# Point mutations in a nanobody against an integron-associated effector binding domain

Target sequence: MKNIISGLFVRTTNENNKASEDLGNLWGEFIQKDLKSEFGENIVSPLVYVVYTNYENDFKKGDYDVYLGFKVKEKTSDFPSIFVEEEKFQIFEFDYNSVEDIAEAWKKIWAMTDLPRKYSFDLEEYDFENKKFKIYISLK

Starting nanobody sequence: EVQLVESGGGLVQAGESLRLSCAASGSTSSDDIWGWYRQPPGKQREGVAAITPGGNTHYAESVKGRFAISKANAKNTVYLQMNSLRPEDTAVYYCKVLSFPAEYWGQGTQVTVSS

Predicted complex (target, then binder):
């Protein structure tokens, strides 16, 4: 998958529950800003992406970057952007009805001790129209 | 399923205040994020304010210090207090709730501010 994701940015960590607060704020800003209208014809699809990248270490320790936004045709200087390179991904599809199910999905992935995670790019892909989401995990 | 109904719109004079309400029917979650949007005549819809589950608020620059979003959890209702209204605040105001993975919109309520 060769894609430009443009939107909002935060650098955070799972340590001391910092990510819970920072990601909540990021989604609040996303809702307030109405980026779909802002990007207009530059948006490739209505799917919303969360991109995790630039990990210092792994999911337990260290800082990482988070982008929240849309796949766009071309980068602009007005918004943070990340180029997601072609990766070998394992894709997880989960049924869910609430935010708790998203957290449970990540707990299941974290419990997979044999999963050879690369920690280059990991993505959440949200299809709000069809009420579905996927998690993409980069593999070595 | 969630249905959202906005109320409290109307015609007011510049400098006056108005309070919009958005009531939800059906089940909502404490993890839901609520927002207010507006569409001025002949313009694209724009985001006005949002409130997160933790109570953090976010505002468009054009309304900071004049508008306040708040939530009454016991009533499944979100409010937009609009103070010091200006003619450029004239718009149809929409409520939205993001209840992952779904989003729901209200039908809109008209606010007209005369000079």
């Amino acid at each position: 998958m060769k894609n430009i994701i443009s939107g909002l940015f935060v650098r955070t960590t799972n340590e001391n529950n910092k990510a819970s607060e920072d990601l909540g704020n990021l989604w609040g800003e996303f809702i307030q800003k109405d980026l779909k209208s802002e990007f207009g014809e530059n948006i490739v699809s209505p799917l919303v992406y969360v991109v995790y990248t630039n990990y210092e270490n792994d999911f337990k320790k260290g800082d990482y970057d988070v982008y929240l936004g849309f796949k766009v045709k071309e980068k602009t200087s007005d918004f943070p952007s990340i180029f997601v390179e072609e990766e070998k991904f394992q894709i997880f599809e989960f049924d869910y009805n609430s935010v708790e199910d998203i957290a449970e999905a990540w707990k299941k992935i974290w419990a997979m001790t044999d999963l050879p995670r690369k920690y280059s790019f990991d993505l959440e892909e949200y299809d709000f129209e069809n009420k579905k989401f996927k998690i993409y995990i980069s593999l070595k | 399923e969630v249905q959202l109904v906005e109320s409290g719109g109307g015609l007011v004079q510049a400098g006056e205040s108005l309070r919009l309400s958005c009531a939800a029917s059906g089940s909502t979650s404490s993890d839901d994020i609520w927002g207010w949007y507006r569409q001025p005549p002949g313009k694209q819809r724009e985001g006005v304010a949002a409130i997160t589950p933790g109570g953090n608020t976010h505002y468009a620059e054009s309304v900071k210090g004049r508008f306040a979003i708040s939530k009454a959890n016991a009533k499944n209702t979100v409010y937009l207090q609009m103070n010091s209204l200006r003619p450029e605040d004239t718009a149809v105001y929409y409520c939205k709730v993001l209840s992952f993975p779904a989003e729901y919109w209200g039908q809109g309520t008209q606010v007209t501010v005369s000079s």

The target is an integron-associated effector binding protein domain-containing protein from Bacteria candidate phyla. The structures and changes in binding described here are all computed, and none has been measured. Numbering is sequential along each chain and follows no antibody scheme.

The site includes a helix carrying the target's N25, W27, G28, E29, I31 and Q32, followed by D34 in a loop. The nanobody meets this stretch mainly through CDR1, CDR2 and its framework. CDR3 extends from W27 and I31 to the target's Y96, N97, V99, I102, Y126, F128 and K131. Each step makes one mutation in the baseline, the best design so far, and is compared with it.

## Step 1: F100->Q

F100->Q, in CDR3, is predicted to be strongly deleterious. The phenylalanine packs against the target's W27, V99, I102, Y126 and F128, whereas the glutamine variant cannot be placed with confidence. A polar amide is probably a poor match for these aromatic and aliphatic side chains.

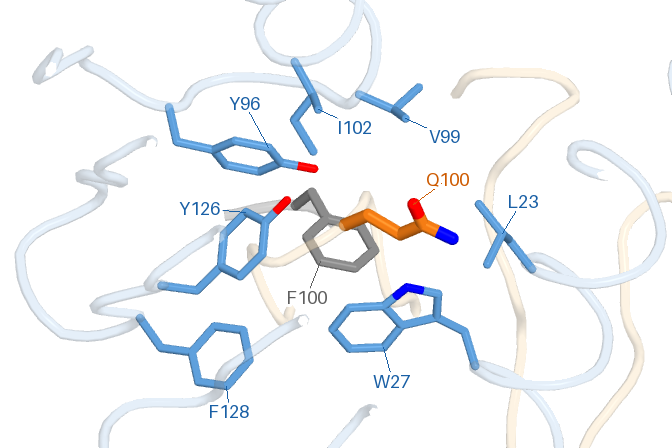
F100->Q with the target's W27, V99, I102, Y126 and F128, showing the old side chain in gray, the new one in orange and target residues in blue. Throughout, dashed lines are the polar contacts of just the one model drawn; the text goes by what most predictions agree on, which may be fewer bonds.

## Step 2: F100->P

With F100->P, predicted affinity decreases sharply. Again no reliable binding geometry emerges. Proline is nonpolar, but its short ring presumably cannot reach as far into the target's hydrophobic pocket, and it also constrains the CDR3 backbone.

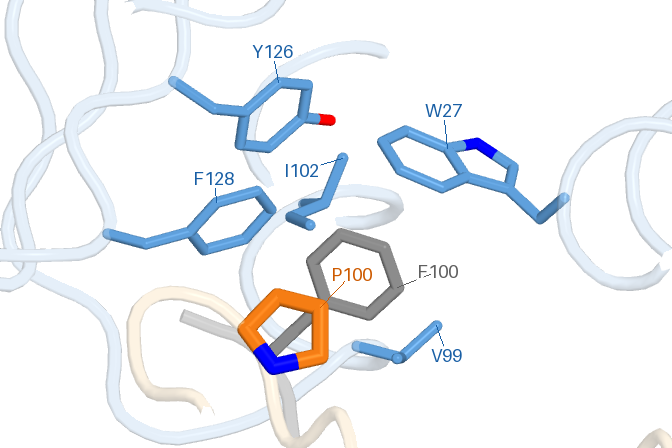
F100->P, laid onto the earlier design's pose, with the target's W27, V99, I102, Y126 and F128.

## Step 3: Y104->I

Y104->I, at the end of CDR3, is expected to reduce affinity greatly. The tyrosine only grazes the target's K131, yet the variant has no dependable pose. So faint a contact does not explain the loss; the tyrosine may instead support the shape of the loop.

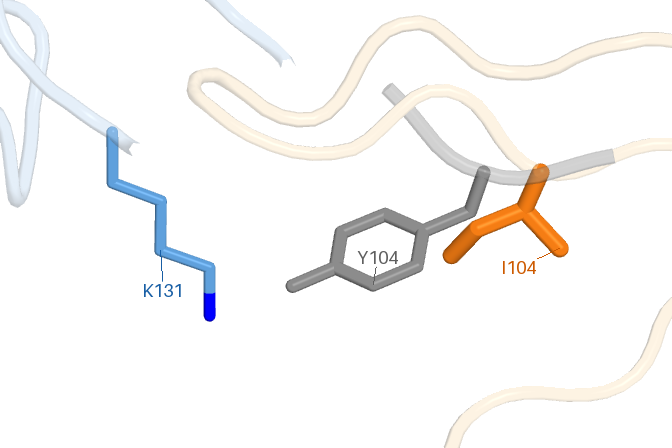
Y104->I with the target's K131.

## Step 4: G54->R

G54->R, in CDR2, is predicted to be beneficial. Glycine makes no persistent contact, while arginine hydrogen-bonds to the target's S20 and both packs against E21 and forms a salt bridge with it. The long, positively charged side chain appears to extend the interface to an acidic residue at its edge. This variant becomes the baseline.

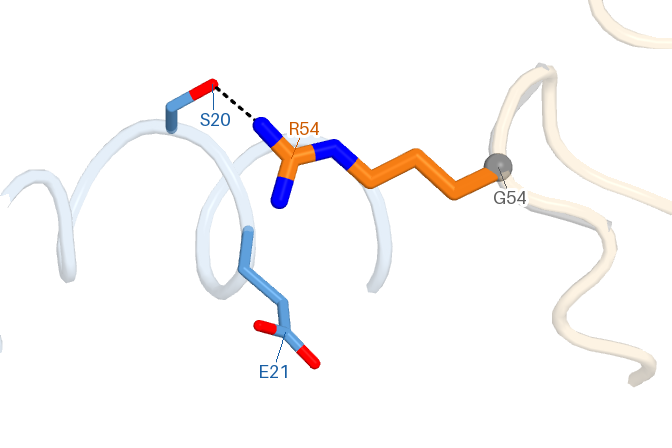
G54->R with the target's S20 and E21.

## Step 5: F100->G

F100->G underperforms in silico by a wide margin. In the current baseline, the ring contacts the target's Y96 as well as W27, V99, I102, Y126 and F128. Glycine leaves no side chain to fill this space, which likely explains why the complex is no longer modelled with confidence.

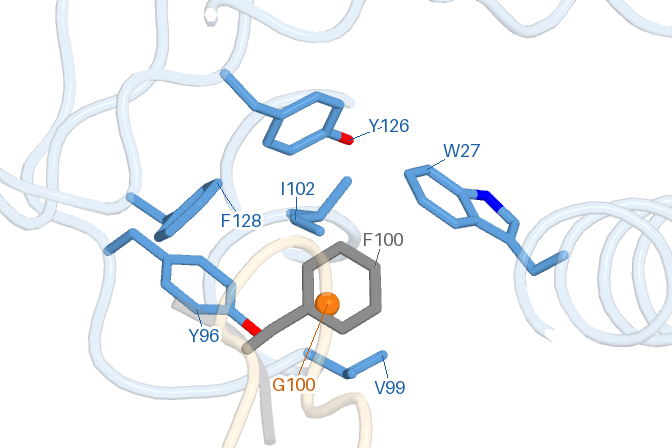
F100->G with the target's W27, Y96, V99, I102, Y126 and F128.

## Step 6: N56->F

Predicted binding is reduced by N56->F in CDR2. Asparagine packs against the target's N25 and hydrogen-bonds to it; phenylalanine packs against N25 and E21 but cannot supply that bond. The nanobody's H58 gains a hydrogen bond to the N25 backbone, while R54 loses its bond to the target's S20. On this polar surface, the added bulk seems a poor exchange for the amide.

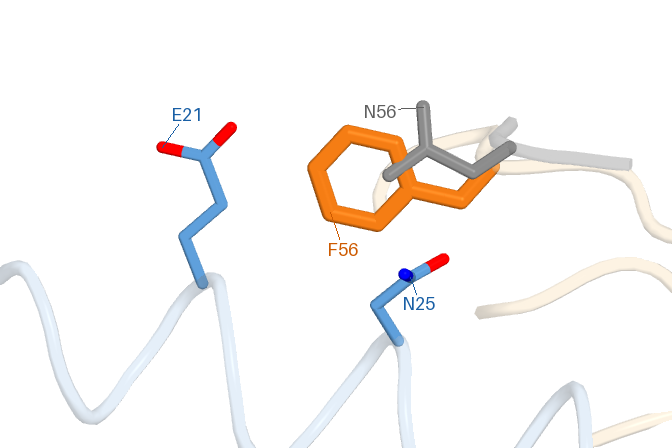
N56->F with the target's E21 and N25.

## Step 7: W34->V

W34->V, in CDR1, is predicted to be highly deleterious. Tryptophan has only marginal contact with the target's I31, and valine has no stable contact at all, a difference too small to account for the outcome. This position usually faces the core of a nanobody, so a smaller residue may undermine support for the binding loops.

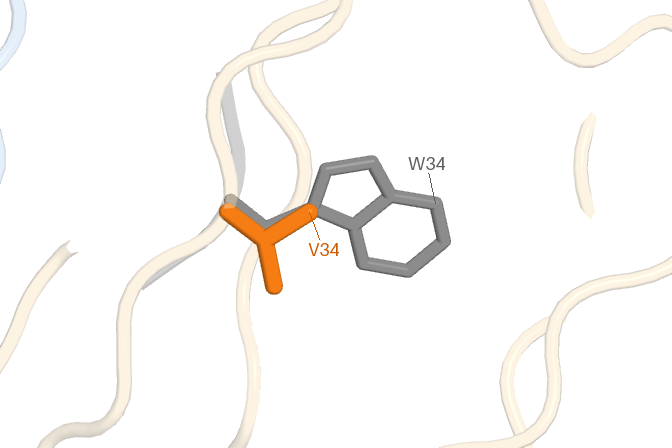
Close-up of W34->V, with no target residue near enough to be drawn.

## Step 8: L98->I

Predicted affinity decreases with L98->I in CDR3. Leucine packs against the target's W27, I31 and F128, while isoleucine retains I31 and F128 but loses W27. The two residues are isomers, which suggests that side-chain shape matters here in addition to hydrophobicity.

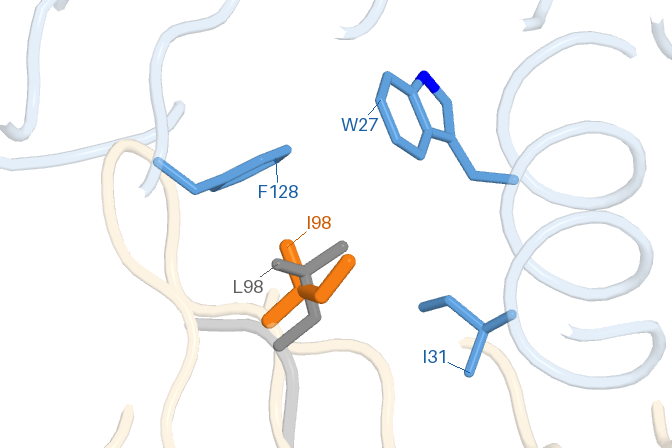
L98->I with the target's W27, I31 and F128.

## Step 9: I33->G

I33->G, in CDR1, is expected to reduce affinity. Isoleucine rests against the target's W27 and I31, whereas glycine only brushes I31, and the nanobody shifts on the target. Its Y37 loses packing with I31, and its R45 loses the salt bridge to the target's D34.

The shift also brings apparent gains. The nanobody's D31 moves away from the like-charged E100 and packs against S98, R54 forms a salt bridge with E100, and N56 contacts G24. These do not compensate, suggesting that I33 helps seat the nanobody on the helix.

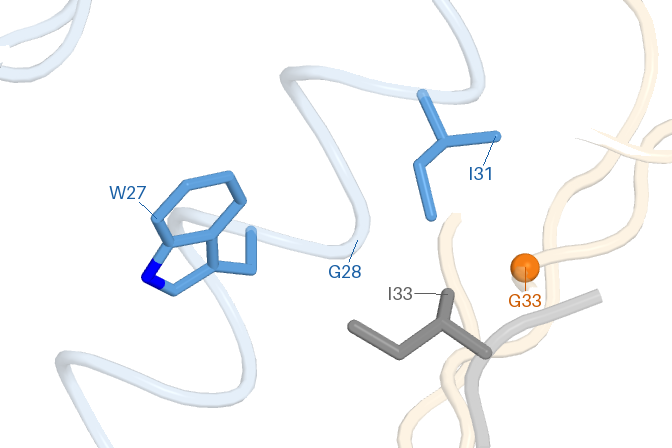
I33->G with the target's W27, G28 and I31.

## Step 10: G35->S

For G35->S in CDR1, predicted binding is much reduced. Glycine lies at the limit of contact with the target's I31, and the serine variant yields no trustworthy pose. There may be no room for even a small polar side chain here, although the contacts do not establish this.

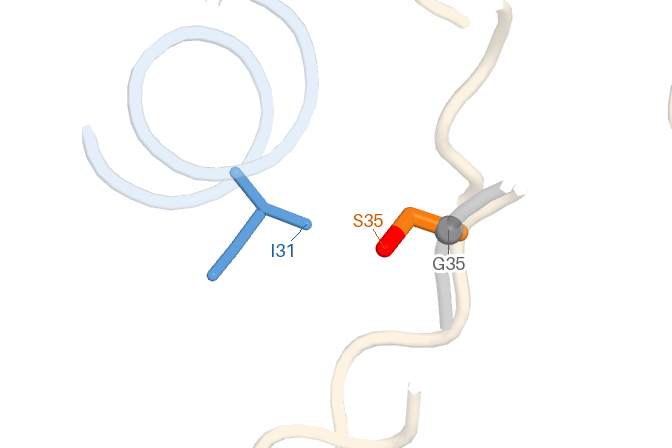
G35->S, laid onto the earlier design's pose, with the target's I31.

## Step 11: Y59->G

Y59->G, in CDR2, is predicted to be neutral. Tyrosine and glycine both make only glancing contact with the target's Q32, so the ring appears to add little to the interface. The baseline keeps Y59.

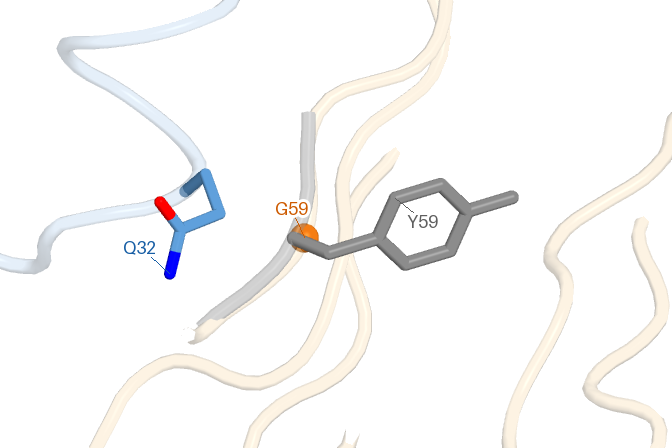
Y59->G with the target's Q32.

## Step 12: P53->G

P53->G, in CDR2, outperforms the baseline in silico. Neither residue contacts the target consistently, so direct interactions do not explain the gain. Glycine may let the loop adopt a backbone shape that proline excludes. The new baseline carries P53->G/G54->R.

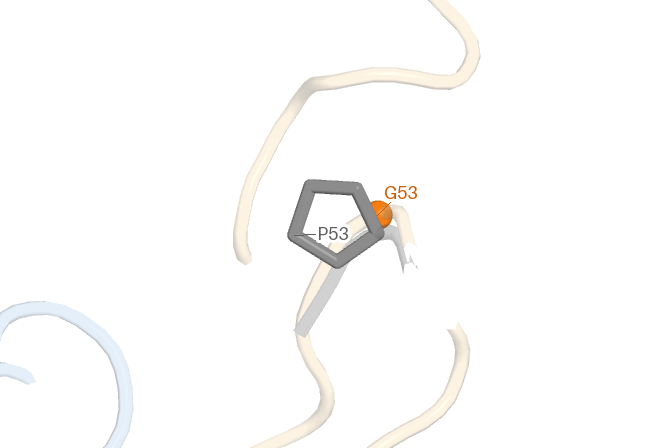
Close-up of P53->G, with no target residue near enough to be drawn.

## Step 13: L98->M

L98->M is predicted to be deleterious. Like isoleucine, methionine keeps the target's I31 and F128 but loses W27. The framework residue Q44 also loses its packing and hydrogen bond with the target's S37. That a β-branched and an unbranched replacement both miss W27 points to a specific fit for leucine.

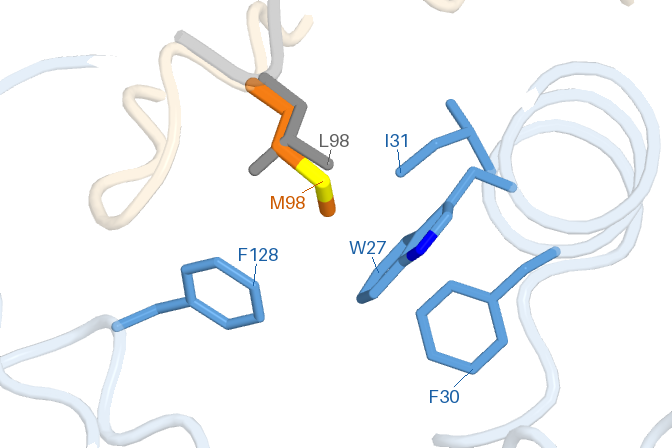
L98->M with the target's W27, F30, I31 and F128.

## Step 14: F100->L

Predicted affinity decreases with F100->L, though without the large drop seen for glutamine, proline or glycine. Leucine retains the target's W27, I102, Y126 and F128 but loses V99. The nanobody's P101 trades N97 for Y126, A50 and N56 gain packing with G28 and N25 respectively, and Q44 parts from S37. A sizeable aliphatic residue thus appears to fill the pocket in part, with the aromatic ring fitting more fully.

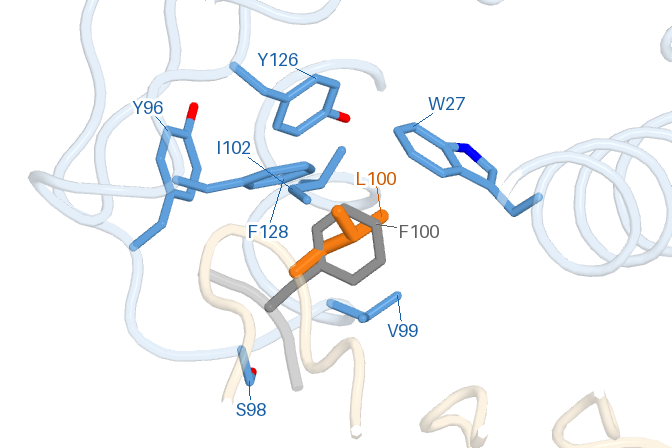
F100->L with the target's W27, V99, I102, Y126 and F128.

## Step 15: Y104->K

Y104->K is expected to reduce affinity severely. The slight contact with the target's K131 disappears. Across the interface, the nanobody's Q44 loses S37 and its R45 loses the salt bridge to the target's D34, while A50 gains packing with G28. Since isoleucine also fares very poorly here, charge alone is an unlikely cause, and an indirect structural role for the tyrosine fits both results.

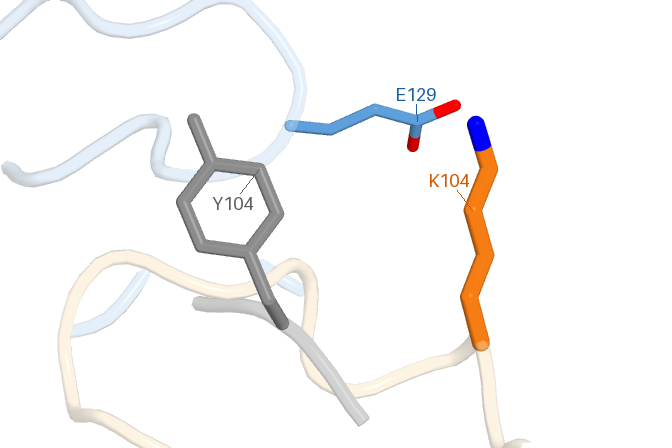
Y104->K with the target's E129, the old binder laid onto the new pose.

## Step 16: H58->F

Predicted binding is improved by H58->F in CDR2. Both rings lie against the target's N25, G28, E29 and Q32, so the partners are unchanged. Phenylalanine is larger and less polar, and may better cover the flat patch of helix left by G28, which has no side chain. The mutation joins the baseline.

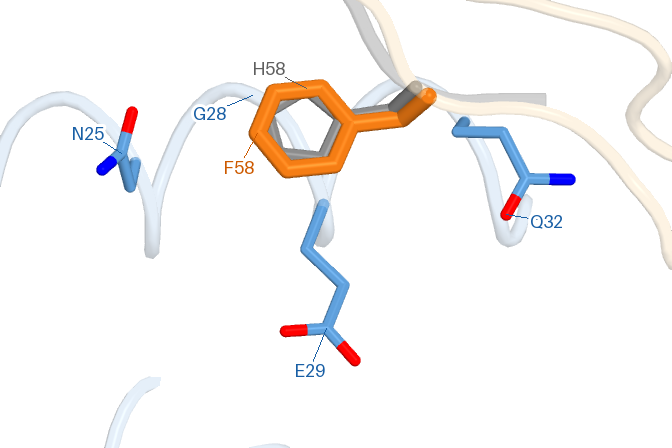
H58->F with the target's N25, G28, E29 and Q32.

## Step 17: A102->W

A102->W, in CDR3, underperforms in silico. Tryptophan packs against the target's K131, as alanine does, and finds no new partner. The nanobody's F100 loses contact with Y96 and Q44 loses its hydrogen bond to the S37 backbone, although D31 is no longer close to the acidic E100. The bulky indole may disturb the seating of CDR3.

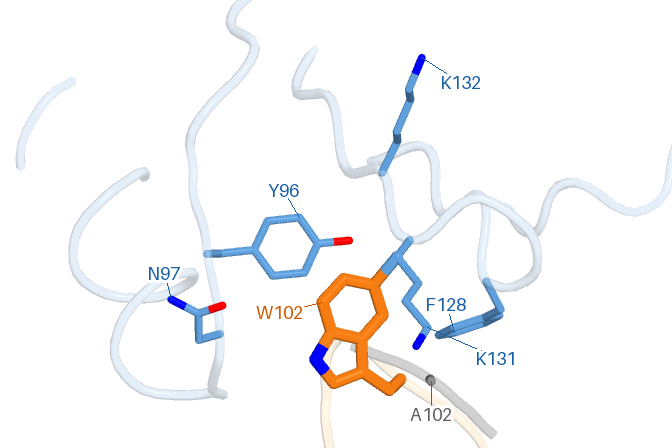
A102->W with the target's Y96, N97, F128, K131 and K132.

## The final design

The best design overall carries P53->G/G54->R/H58->F, all in CDR2. It far outperforms the starting nanobody in silico, and its interface is predicted with confidence.

Final nanobody sequence: EVQLVESGGGLVQAGESLRLSCAASGSTSSDDIWGWYRQPPGKQREGVAAITGRGNTFYAESVKGRFAISKANAKNTVYLQMNSLRPEDTAVYYCKVLSFPAEYWGQGTQVTVSS

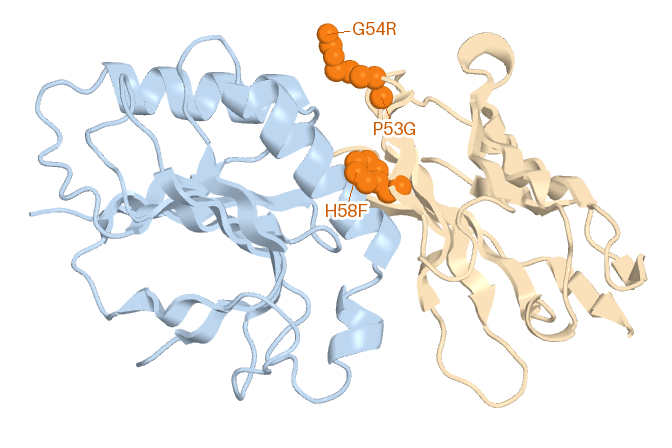
The whole final complex, with the target in pale blue, the nanobody in pale orange and side chains that differ from the start as orange spheres.

## What the target wants from a binder

The predictions favor a well-fitted hydrophobic center. The nanobody's F100 occupies the pocket formed by the target's W27, Y96, V99, I102, Y126 and F128, and is preferred to every smaller or polar replacement tried. Leucine at 98 and isoleucine at 33 cover the target's W27 and I31, and each substitution that gives up their packing with W27 lowers predicted affinity.

In CDR2, the predictions favor phenylalanine at 58 over the target's G28, a hydrogen-bonding asparagine at 56 beside N25, and glycine at 53. Arginine is preferred to glycine at 54, although its bonds to the target's S20 and E21 are not among the steady contacts of the final model.

Polar contacts from the framework surround this center: E1 with the target's K131, Y37 with the I31 backbone, Q44 with the S37 backbone and R45 with D34. These positions are not mutated, so their individual contributions are untested.

The predictions disfavor bulky aromatic residues at 56 and 102, and they favor leaving the nanobody's W34, G35 and Y104 in place. Those residues have little contact with the target, yet every replacement tried causes a large predicted loss, whereas Y59 tolerates glycine. Sparse contact alone does not show that a position is free to change.